The target is a putative bacterial gamma-glutamylcyclotransferase, possibly a single domain of it.

Target sequence: MSTSAAFSVSFFEEDGIWAVHPEGASLSLSEVLHGDAVFVSGKLMDPTFAYKVTGRYVPFAAAIAKGFARGERGSGKKKMPILERKRGGIVLGVLLLDVSENDLQKLDAFEQVPELRERVSIRVTVGARERPAYTFLLKR

Starting binder, a minibinder of 79 residues: MKREKLSFTAEQLKKVEEKGKIFYIKYQKELEEKYQKFKKEQKKKGKKELSDEQIEELLEEGKKIQDEFFEDVIEISKQ

Co-folded model of the target and the binder:
């Protein structure tokens, strides 16, 4: 029984963006950048883990969030990484691109929105650009 | 723009999954270490923030790690 998959990968060299497309489909750079974006700095930076959460490969790129730092909450087996606002800080993460509403629902569920975290809009640097993107912060 | 058409068996997909874990570890560890090194350099100069050049260098290193991942994925698809 075959388990083969077929898809295309595009690399937009000047922007450092990798896009995975289903066979028979493609996105231009403008289409990739037009969609919603999500900045992630934990396990979702692993593209195959992100695939397990959303059910598809999405385009992604290296990105920086200024005004943030990585932190931790809890202890032992309950210790979890978090993203915190911090003046003068930066966090190096991944920007997930061309994110659909269905993808957002699955990411929200993974991040336990709204019970544990909230999805907020921030600005991120990707390549030579700054743009808005969602990210996930602990609720106060 | 480069386009690659990729097909994977179940065994190849397991290899892709392992490469994803390597990418995550490299990205998290290596970039954070470089960031902390740059932070120390700036602190010695009495500065709180990285220079634009240092930030660009971190982004470029991130892109290199990302490129390595996709080069590995493409290689796996050819096995």
């Amino acid at each position: 029984m075959s388990t083969s998959a077929a898809f295309s990968v595009s690399f937009f060299e000047e922007d450092g963006i990798w896009a995975v497309h289903p066979e028979g489909a493609s996105l231009s750079l403008s289409e990739v950048l037009h969609g919603d974006a999500v900045f992630v700095s934990g396990k979702l930076m692993d593209p195959t883990f992100a695939y397990k959460v959303t059910g598809r490969y999405v385009p992604f790129a290296a990105a920086i969030a200024k005004g943030f730092a990585r932190g931790e909450r809890g202890s032992g087996k309950k210790k979890m990484p978090i993203l915190e606002r911090k003046r003068g800080g930066i966090v190096l993460g991944v920007l997930l691109l061309d994110v659909s509403e269905n993808d957002l629902q699955k990411l929200d569920a993974f991040e336990q929105v709204p019970e544990l975290r909230e999805r907020v809009s921030i600005r991120v640097t990707v390549g030579a650009r700054e743009r808005p993107a969602y990210t996930f912060l602990l609720k106060r | 723009m480069k386009r690659e058409k990729l097909s994977f068996t179940a065994e190849q997909l397991k290899k892709v999954e392992e490469k994803g874990k390597i990418f995550y570890i490299k990205y998290q560890k290596e970039l954070e270490e470089k960031y902390q090194k740059f932070k120390k350099e700036q602190k010695k100069k009495g500065k709180k923030e990285l220079s634009d050049e240092q930030i660009e260098e971190l982004l470029e290193e991130g892109k290199k790690i990302q490129d390595e991942f996709f080069e590995d994925v493409i290689e796996i698809s050819k096995q």

The structures and binding effects described here are all computed predictions; none has been measured.

### Design 1: leucine at position 10

When leucine is put in place of Ala10 in the binder, predicted affinity for the target holds. The starting design therefore remains the working design. Ala10 lies in the binder's first helix and packs on the target's Thr3. Leucine packs on that same residue and no other, so its extra bulk probably finds nothing new to cover.

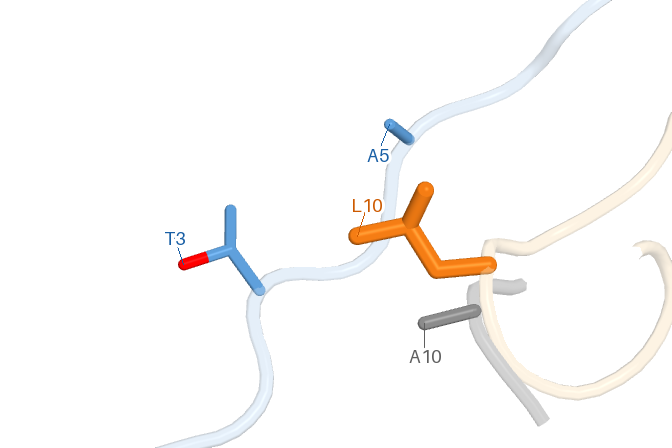
Close-up of leucine (orange) in place of the binder's Ala10 (gray), with the target's Thr3 and Ala5 in blue. Each close-up shows one of several predicted models, with close polar atoms joined by dashes; some don't hold up in repeat predictions, and the text doesn't count them.

### Design 2: methionine at position 6

The variant with methionine in place of Leu6 is predicted to show far weaker binding than the working design, which stays as it was. Leu6 belongs to the binder's strand. Its backbone hydrogen-bonds with the backbone of the target's Phe7, and its side chain packs on the target's Phe7 and Val9. In the methionine model the backbone pairing is gone and only light contact with the target's Ala6 and Phe7 remains. Binder Met1 also loses its packing on the target's Ser10. The lost pairing may account for much of the drop, though the contacts do not show why methionine disturbs it.

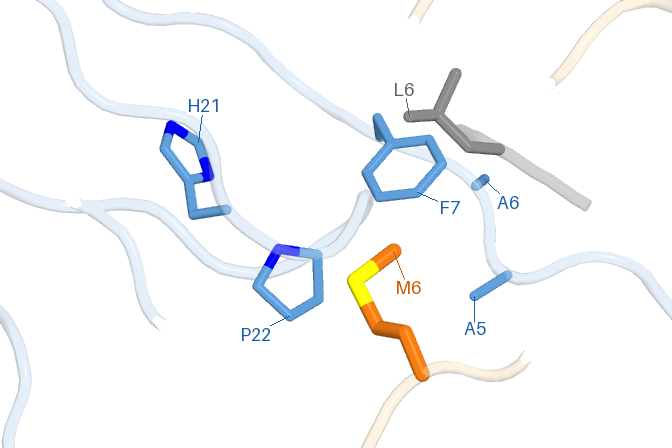
Close-up of methionine in place of the binder's Leu6, the old binder laid onto the new pose, with the target's Ala5, Ala6, Phe7, His21 and Pro22.

### Design 3: edits at positions 1, 2, 20 and 70

The variant with serine in place of Met1, arginine in place of Lys2, serine in place of Gly20 and tyrosine in place of Phe70 looks, by prediction, like a far better binder than the working design, and it becomes the new one. The clearest change is in the first helix. Gly20 only grazes the target, whereas Ser20 hydrogen-bonds to the target's Asp46 and Thr48, including the Thr48 backbone. Ser1 keeps the packing on the target's Phe12 but not that on Ser10. Arg2 keeps the backbone pairing with the target's Phe11, and Tyr70 packs on the same Val9, Trp18, Val20 and Phe60 as phenylalanine did. A polar side chain at position 20 plausibly suits these polar neighbors, but the four edits came together and none can be credited alone.

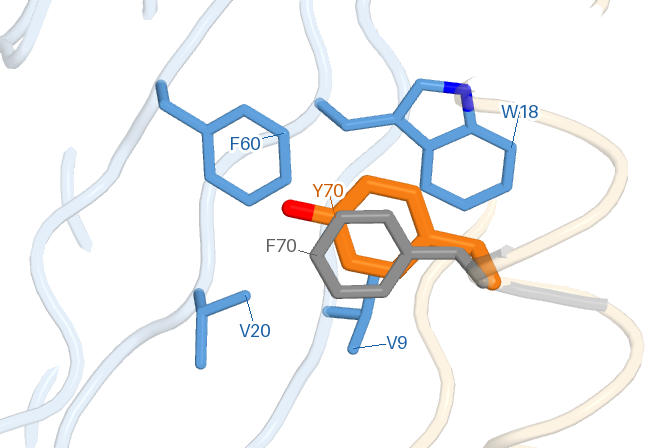
Close-up of tyrosine in place of the binder's Phe70, with the target's Val9, Trp18, Val20 and Phe60.

### Design 4: threonine at position 59

If threonine is introduced in place of Leu59, binding to the target is predicted to weaken greatly, and the working design is kept. Leu59 sits in the binder's second helix and packs on the target's Ala63 and Ile64. Threonine makes only light contact with Ile64. Elsewhere, binder Gln66 trades its packing on the target's Ala62 for packing on Trp18. The likely reason for the drop is that threonine, smaller and more polar, covers this nonpolar surface poorly.

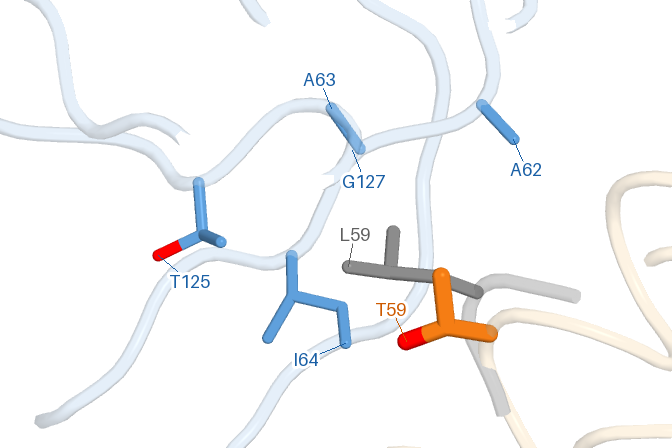
Close-up of threonine in place of the binder's Leu59, with the target's Ala62, Ala63, Ile64, Thr125 and Gly127.

### Design 5: methionine at position 32

The predicted grip of the variant with methionine in place of Glu32 is much looser than before, so the edit is not carried forward. Glu32, in the first helix, lies beside the target's Arg70 and touches it lightly in the working design. Methionine touches Arg70 just as lightly, and two small contacts appear elsewhere, so the contacts do not explain a drop of this size. Losing a negative charge beside a positive one is a possible cause.

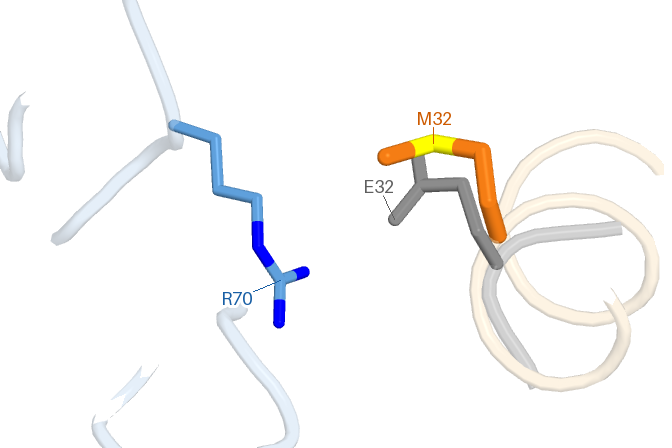
Close-up of methionine in place of the binder's Glu32, with the target's Arg70.

### Design 6: aspartate at position 69

When aspartate is put in place of Phe69 in the binder, predicted affinity for the target falls sharply, and the working design stands. Phe69, in the second helix, packs on the target's Pro47 and Phe60. Aspartate holds no steady contact with the target, and binder Gln28 loses its packing on the target's Met45. A small, charged side chain is probably a poor substitute for an aromatic ring against these nonpolar residues.

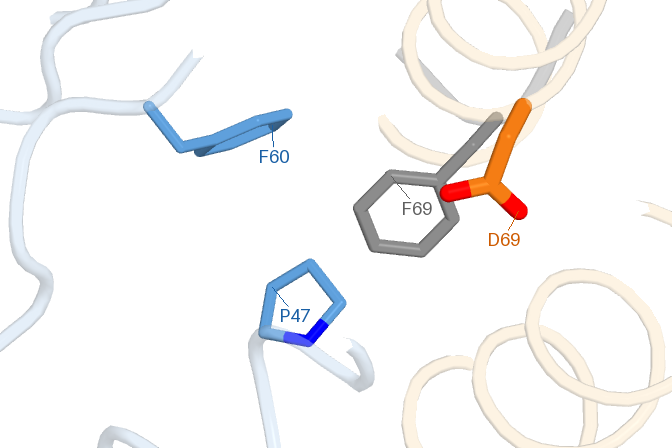
Close-up of aspartate in place of the binder's Phe69, with the target's Pro47 and Phe60.

### Design 7: edits at positions 2, 35 and 67

The variant with glutamine in place of Arg2, phenylalanine in place of Tyr35 and proline in place of Asp67 is expected to show far weaker predicted binding than the working design, which is retained. Position 2 loses its backbone pairing with the target's Phe11. Phe35 still packs on the target's Ile90 but lacks the hydroxyl group of tyrosine, which probably explains the lost hydrogen bond to the Ile90 backbone. Pro67 packs on the target's Trp18, where Asp67 hydrogen-bonds to it. Binder residues Arg3, Ser20 and Leu58 each lose a contact too. The share of each edit in the drop is unknown.

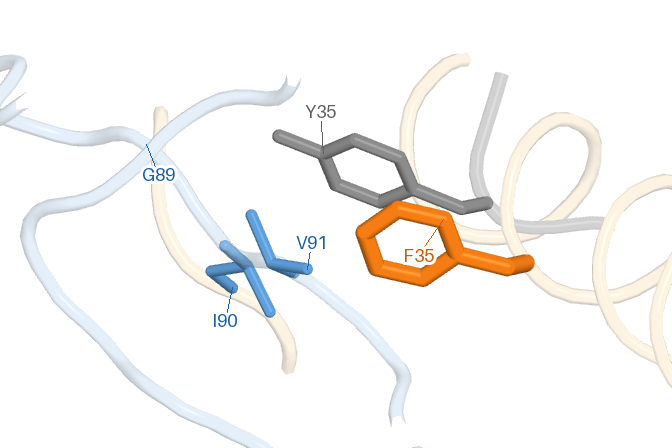
Close-up of phenylalanine in place of the binder's Tyr35, with the target's Gly89, Ile90 and Val91.

### Design 8: edits at positions 2, 24, 28 and 70

The variant with lysine in place of Arg2, proline in place of Tyr24, glutamate in place of Gln28 and phenylalanine in place of Tyr70 looks, by prediction, like a worse binder than the working design, which does not change. Lys2 keeps the backbone pairing with the target's Phe11, and Phe70 packs on the same four target residues as tyrosine. Pro24 keeps the target's Met45 and Asp46 but loses Gly42 and Lys43. Glu28 gives up Met45 for a salt bridge with the target's Arg70. The smaller side chain at position 24 may cost more than the new salt bridge returns, though the edits are not separated.

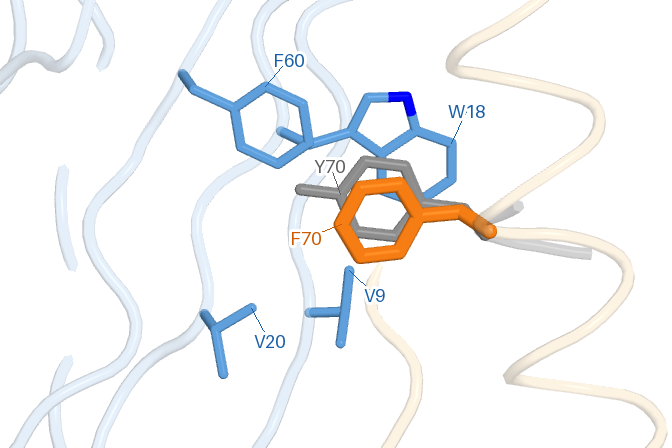
Close-up of phenylalanine in place of the binder's Tyr70, with the target's Val9, Trp18, Val20 and Phe60.

### Design 9: arginine at position 67

If arginine is introduced in place of Asp67, binding to the target is predicted to improve, and this variant becomes the working design. Asp67, in the second helix, hydrogen-bonds to the target's Trp18. Arginine gives up that bond, packs on the target's Phe11 and forms a salt bridge with Glu13. A positive charge likely suits this spot because the target's glutamate is negative.

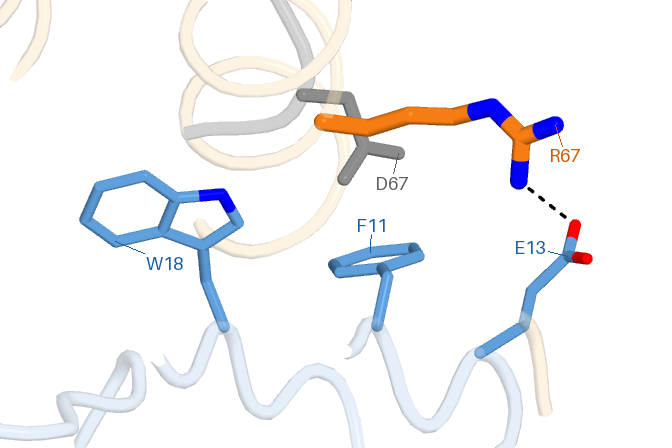
Close-up of arginine in place of the binder's Asp67, with the target's Phe11, Glu13 and Trp18.

### Design 10: edits at positions 10, 53, 70 and 79

With lysine in place of Ala10, lysine in place of Glu53, leucine in place of Tyr70 and glutamate in place of Gln79, the predicted grip on the target is about as tight as before, and the working design stays. Lys10 loses the backbone pairing with the target's Thr3 and only grazes it. Positions 53 and 79 have no steady target contact before or after. Leu70 keeps the target's Phe11 and Trp18 but drops Val9. Leucine is still nonpolar, which may be why this change is tolerated.

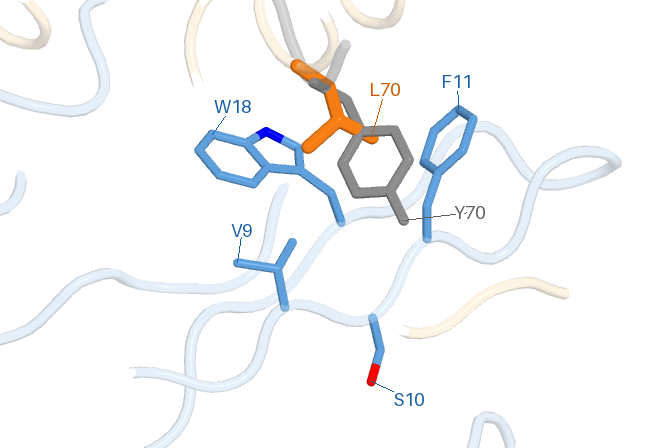
Close-up of leucine in place of the binder's Tyr70, with the target's Val9, Ser10, Phe11 and Trp18.

### Design 11: methionine at position 3

When methionine is put in place of Arg3 in the binder, predicted affinity for the target holds, and the working design is unchanged. Arg3, in the strand, hydrogen-bonds to the target's Ser26. Methionine loses that bond and rests lightly against the target's Val9, Ser10 and Ser26. The contacts do not show what makes up for the loss.

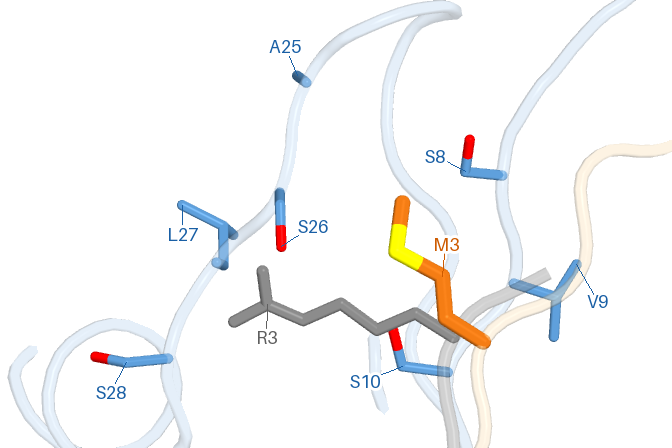
Close-up of methionine in place of the binder's Arg3, with the target's Ser8, Val9, Ser10, Ala25, Ser26, Leu27 and Ser28.

### Design 12: edits at positions 22, 56 and 66

The variant with glutamate in place of Ile22, glutamine in place of Glu56 and isoleucine in place of Gln66 is predicted to show stronger binding than the working design, and it takes over that role. Gln66 hydrogen-bonds to the backbones of the target's Gly16, Phe60 and Ala62. Isoleucine gives these up but packs on Phe11, Trp18, Phe60, Ala61 and Ala62. Gln56 gains a hydrogen bond to the backbone of the target's Gly127, while position 22 has no steady contact either way. A nonpolar side chain probably fits the mostly nonpolar surroundings of position 66, but the gain belongs to the set.

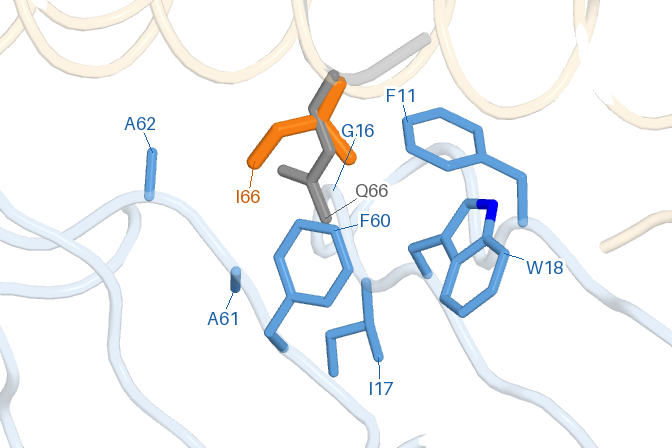
Close-up of isoleucine in place of the binder's Gln66, with the target's Phe11, Gly16, Ile17, Trp18, Phe60, Ala61 and Ala62.

### Design 13: edits at positions 7, 20, 21 and 66

The variant with threonine in place of Ser7, arginine in place of Ser20, arginine in place of Lys21 and tryptophan in place of Ile66 looks, by prediction, like a far worse binder than the working design, which is kept. Trp66 packs on the target's Phe60 alone, losing four other residues. Arg20 loses the hydrogen bonds to the target's Asp46 and Thr48. Positions 7 and 21 keep their light contacts. Tryptophan may simply be too large for its site, though the edit at position 20 could matter as much.

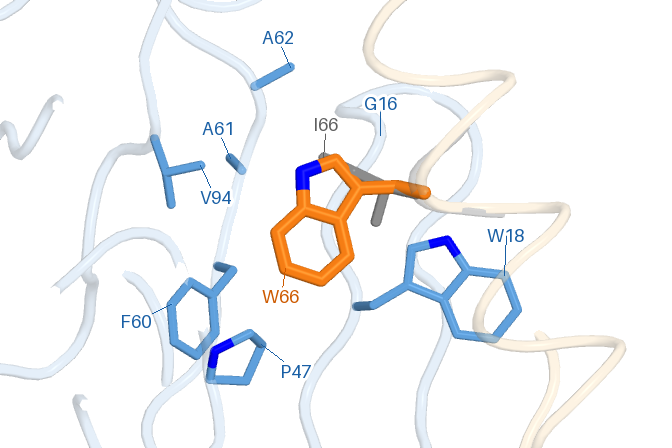
Close-up of tryptophan in place of the binder's Ile66, with the target's Gly16, Trp18, Pro47, Phe60, Ala61, Ala62 and Val94.

### Design 14: isoleucine at position 6

If isoleucine is introduced in place of Leu6, binding to the target is predicted to stay about the same, and the working design remains. Isoleucine keeps both the backbone pairing with the target's Phe7 and the packing on Val9. The two side chains are alike in size and polarity, which probably explains the even result.

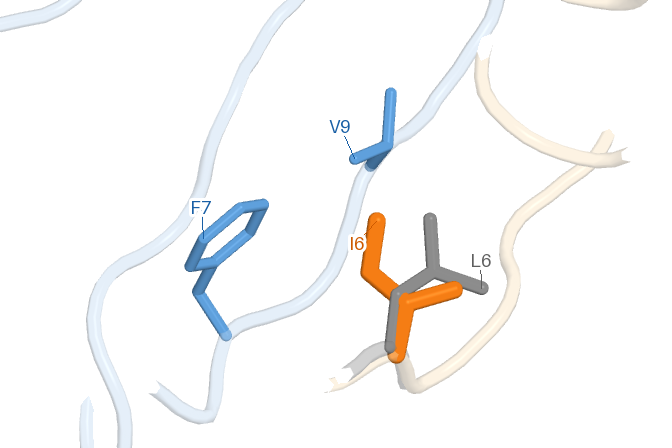
Close-up of isoleucine in place of the binder's Leu6, with the target's Phe7 and Val9.

### Design 15: edits at positions 1, 6, 10 and 17

With aspartate in place of Ser1, histidine in place of Leu6, glutamate in place of Ala10 and aspartate in place of Glu17, the predicted grip on the target is neither tighter nor looser, and the working design stays. Asp1 still packs on the target's Phe12. His6 keeps the backbone pairing with Phe7 but packs on Ser8 instead of Val9. Glu10 loses its pairing with the target's Thr3, and the shorter Asp17 loses the salt bridge with Lys52. Binder Lys5 gains a salt bridge with the target's Glu23, which may offset some of this.

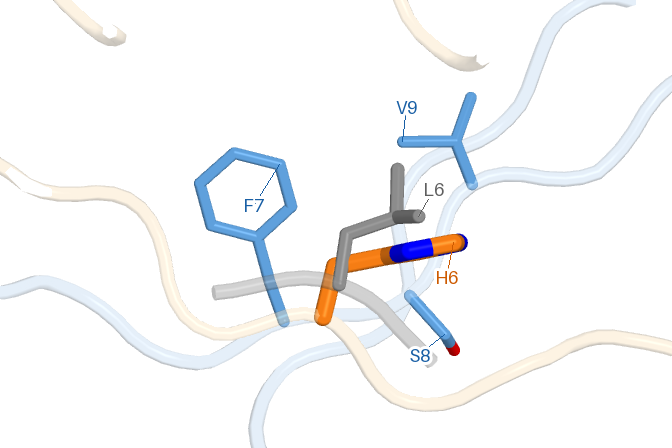
Close-up of histidine in place of the binder's Leu6, with the target's Phe7, Ser8 and Val9.

### Design 16: edits at positions 4, 17 and 70

When methionine is put in place of Glu4, glycine in place of Glu17 and leucine in place of Tyr70, predicted affinity for the target holds, with no change to the working design. Met4 keeps the backbone pairing with the target's Val9. Gly17 loses the salt bridge with Lys52, and Leu70 keeps Phe11 and Trp18 but not Val9 or Ser10. Binder Phe69 gains packing on the target's Phe60, while Arg3 and Lys63 lose contacts. The contacts do not explain why these losses cost so little.

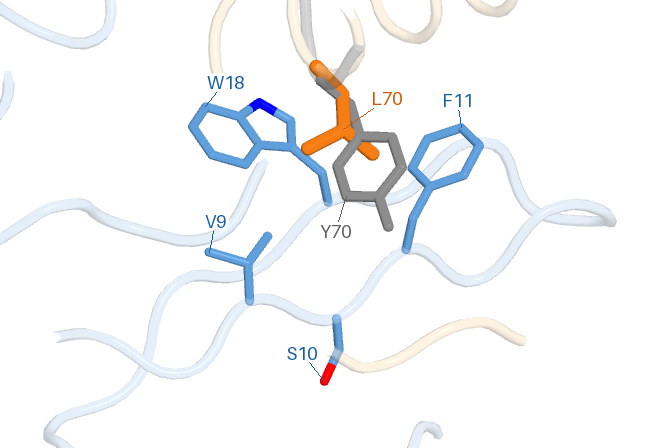
Close-up of leucine in place of the binder's Tyr70, with the target's Val9, Ser10, Phe11 and Trp18.

### Design 17: edits at positions 20, 24, 35 and 55

The variant with glutamine in place of Ser20, alanine in place of Tyr24, phenylalanine in place of Tyr35 and alanine in place of Ile55 is predicted to show far weaker binding than the working design, which stands. Gln20 keeps a hydrogen bond to the target's Thr48 but loses Asp46. Ala24 packs only on Asp46, without Gly42, Lys43 and Met45. Phe35 and Ala55 are left with light contacts where tyrosine and isoleucine pack firmly on the target's Ile90. The two alanines are probably too small to fill their places, but the edits are not separated.

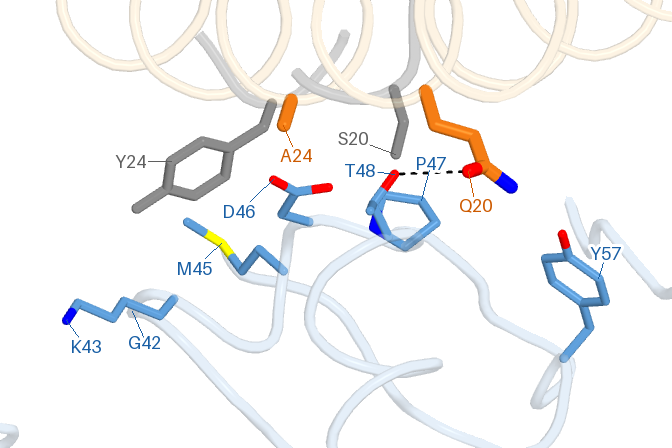
Close-up of glutamine in place of the binder's Ser20 and alanine in place of Tyr24, with the target's Gly42, Lys43, Met45, Asp46, Pro47, Thr48 and Tyr57.

### The best design and what the target favors

The best design overall is design 12, which also carries the edits of designs 3 and 9. It is predicted to bind far better than the starting binder.

Final binder sequence: SRREKLSFTAEQLKKVEEKSKEFYIKYQKELEEKYQKFKKEQKKKGKKELSDEQIQELLEEGKKIIREFYEDVIEISKQ

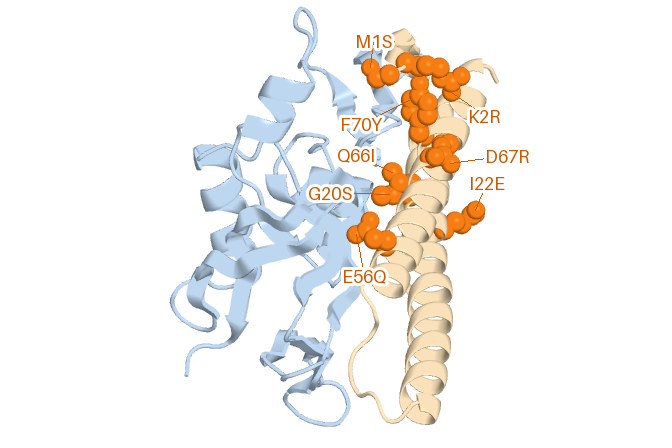
The whole final complex, target in pale blue and binder in pale orange, with the side chains that differ from the start shown as orange spheres.

The predictions favor a binder strand that pairs with the target's own strand. At position 6, leucine and isoleucine serve equally well and methionine is costly; histidine passes, but only as part of a set.

On the second helix, the predictions favor leucine at 59 and phenylalanine at 69, and they disfavor threonine and aspartate there, respectively. Arginine at 67, facing the target's Glu13, does better than aspartate. Isoleucine at 66 comes with a gain and tryptophan with a large loss, each in a set. Position 70 appears to accept tyrosine or leucine, while phenylalanine there was tried after tyrosine only in a set that did worse.

On the first helix, the predictions favor keeping Glu32 near the target's Arg70. Serine at 20 and tyrosine at 24 and 35 are the safer choices, since every replacement tried for them came in a set that lost predicted affinity. Position 10 is forgiving, as is position 3, where methionine is tolerated. The salt bridge from Glu17 seems dispensable, since two sets without it hold level.

Above all, the predictions warn against small or polar side chains where the second helix meets nonpolar target residues, and against removing the negative charge at position 32.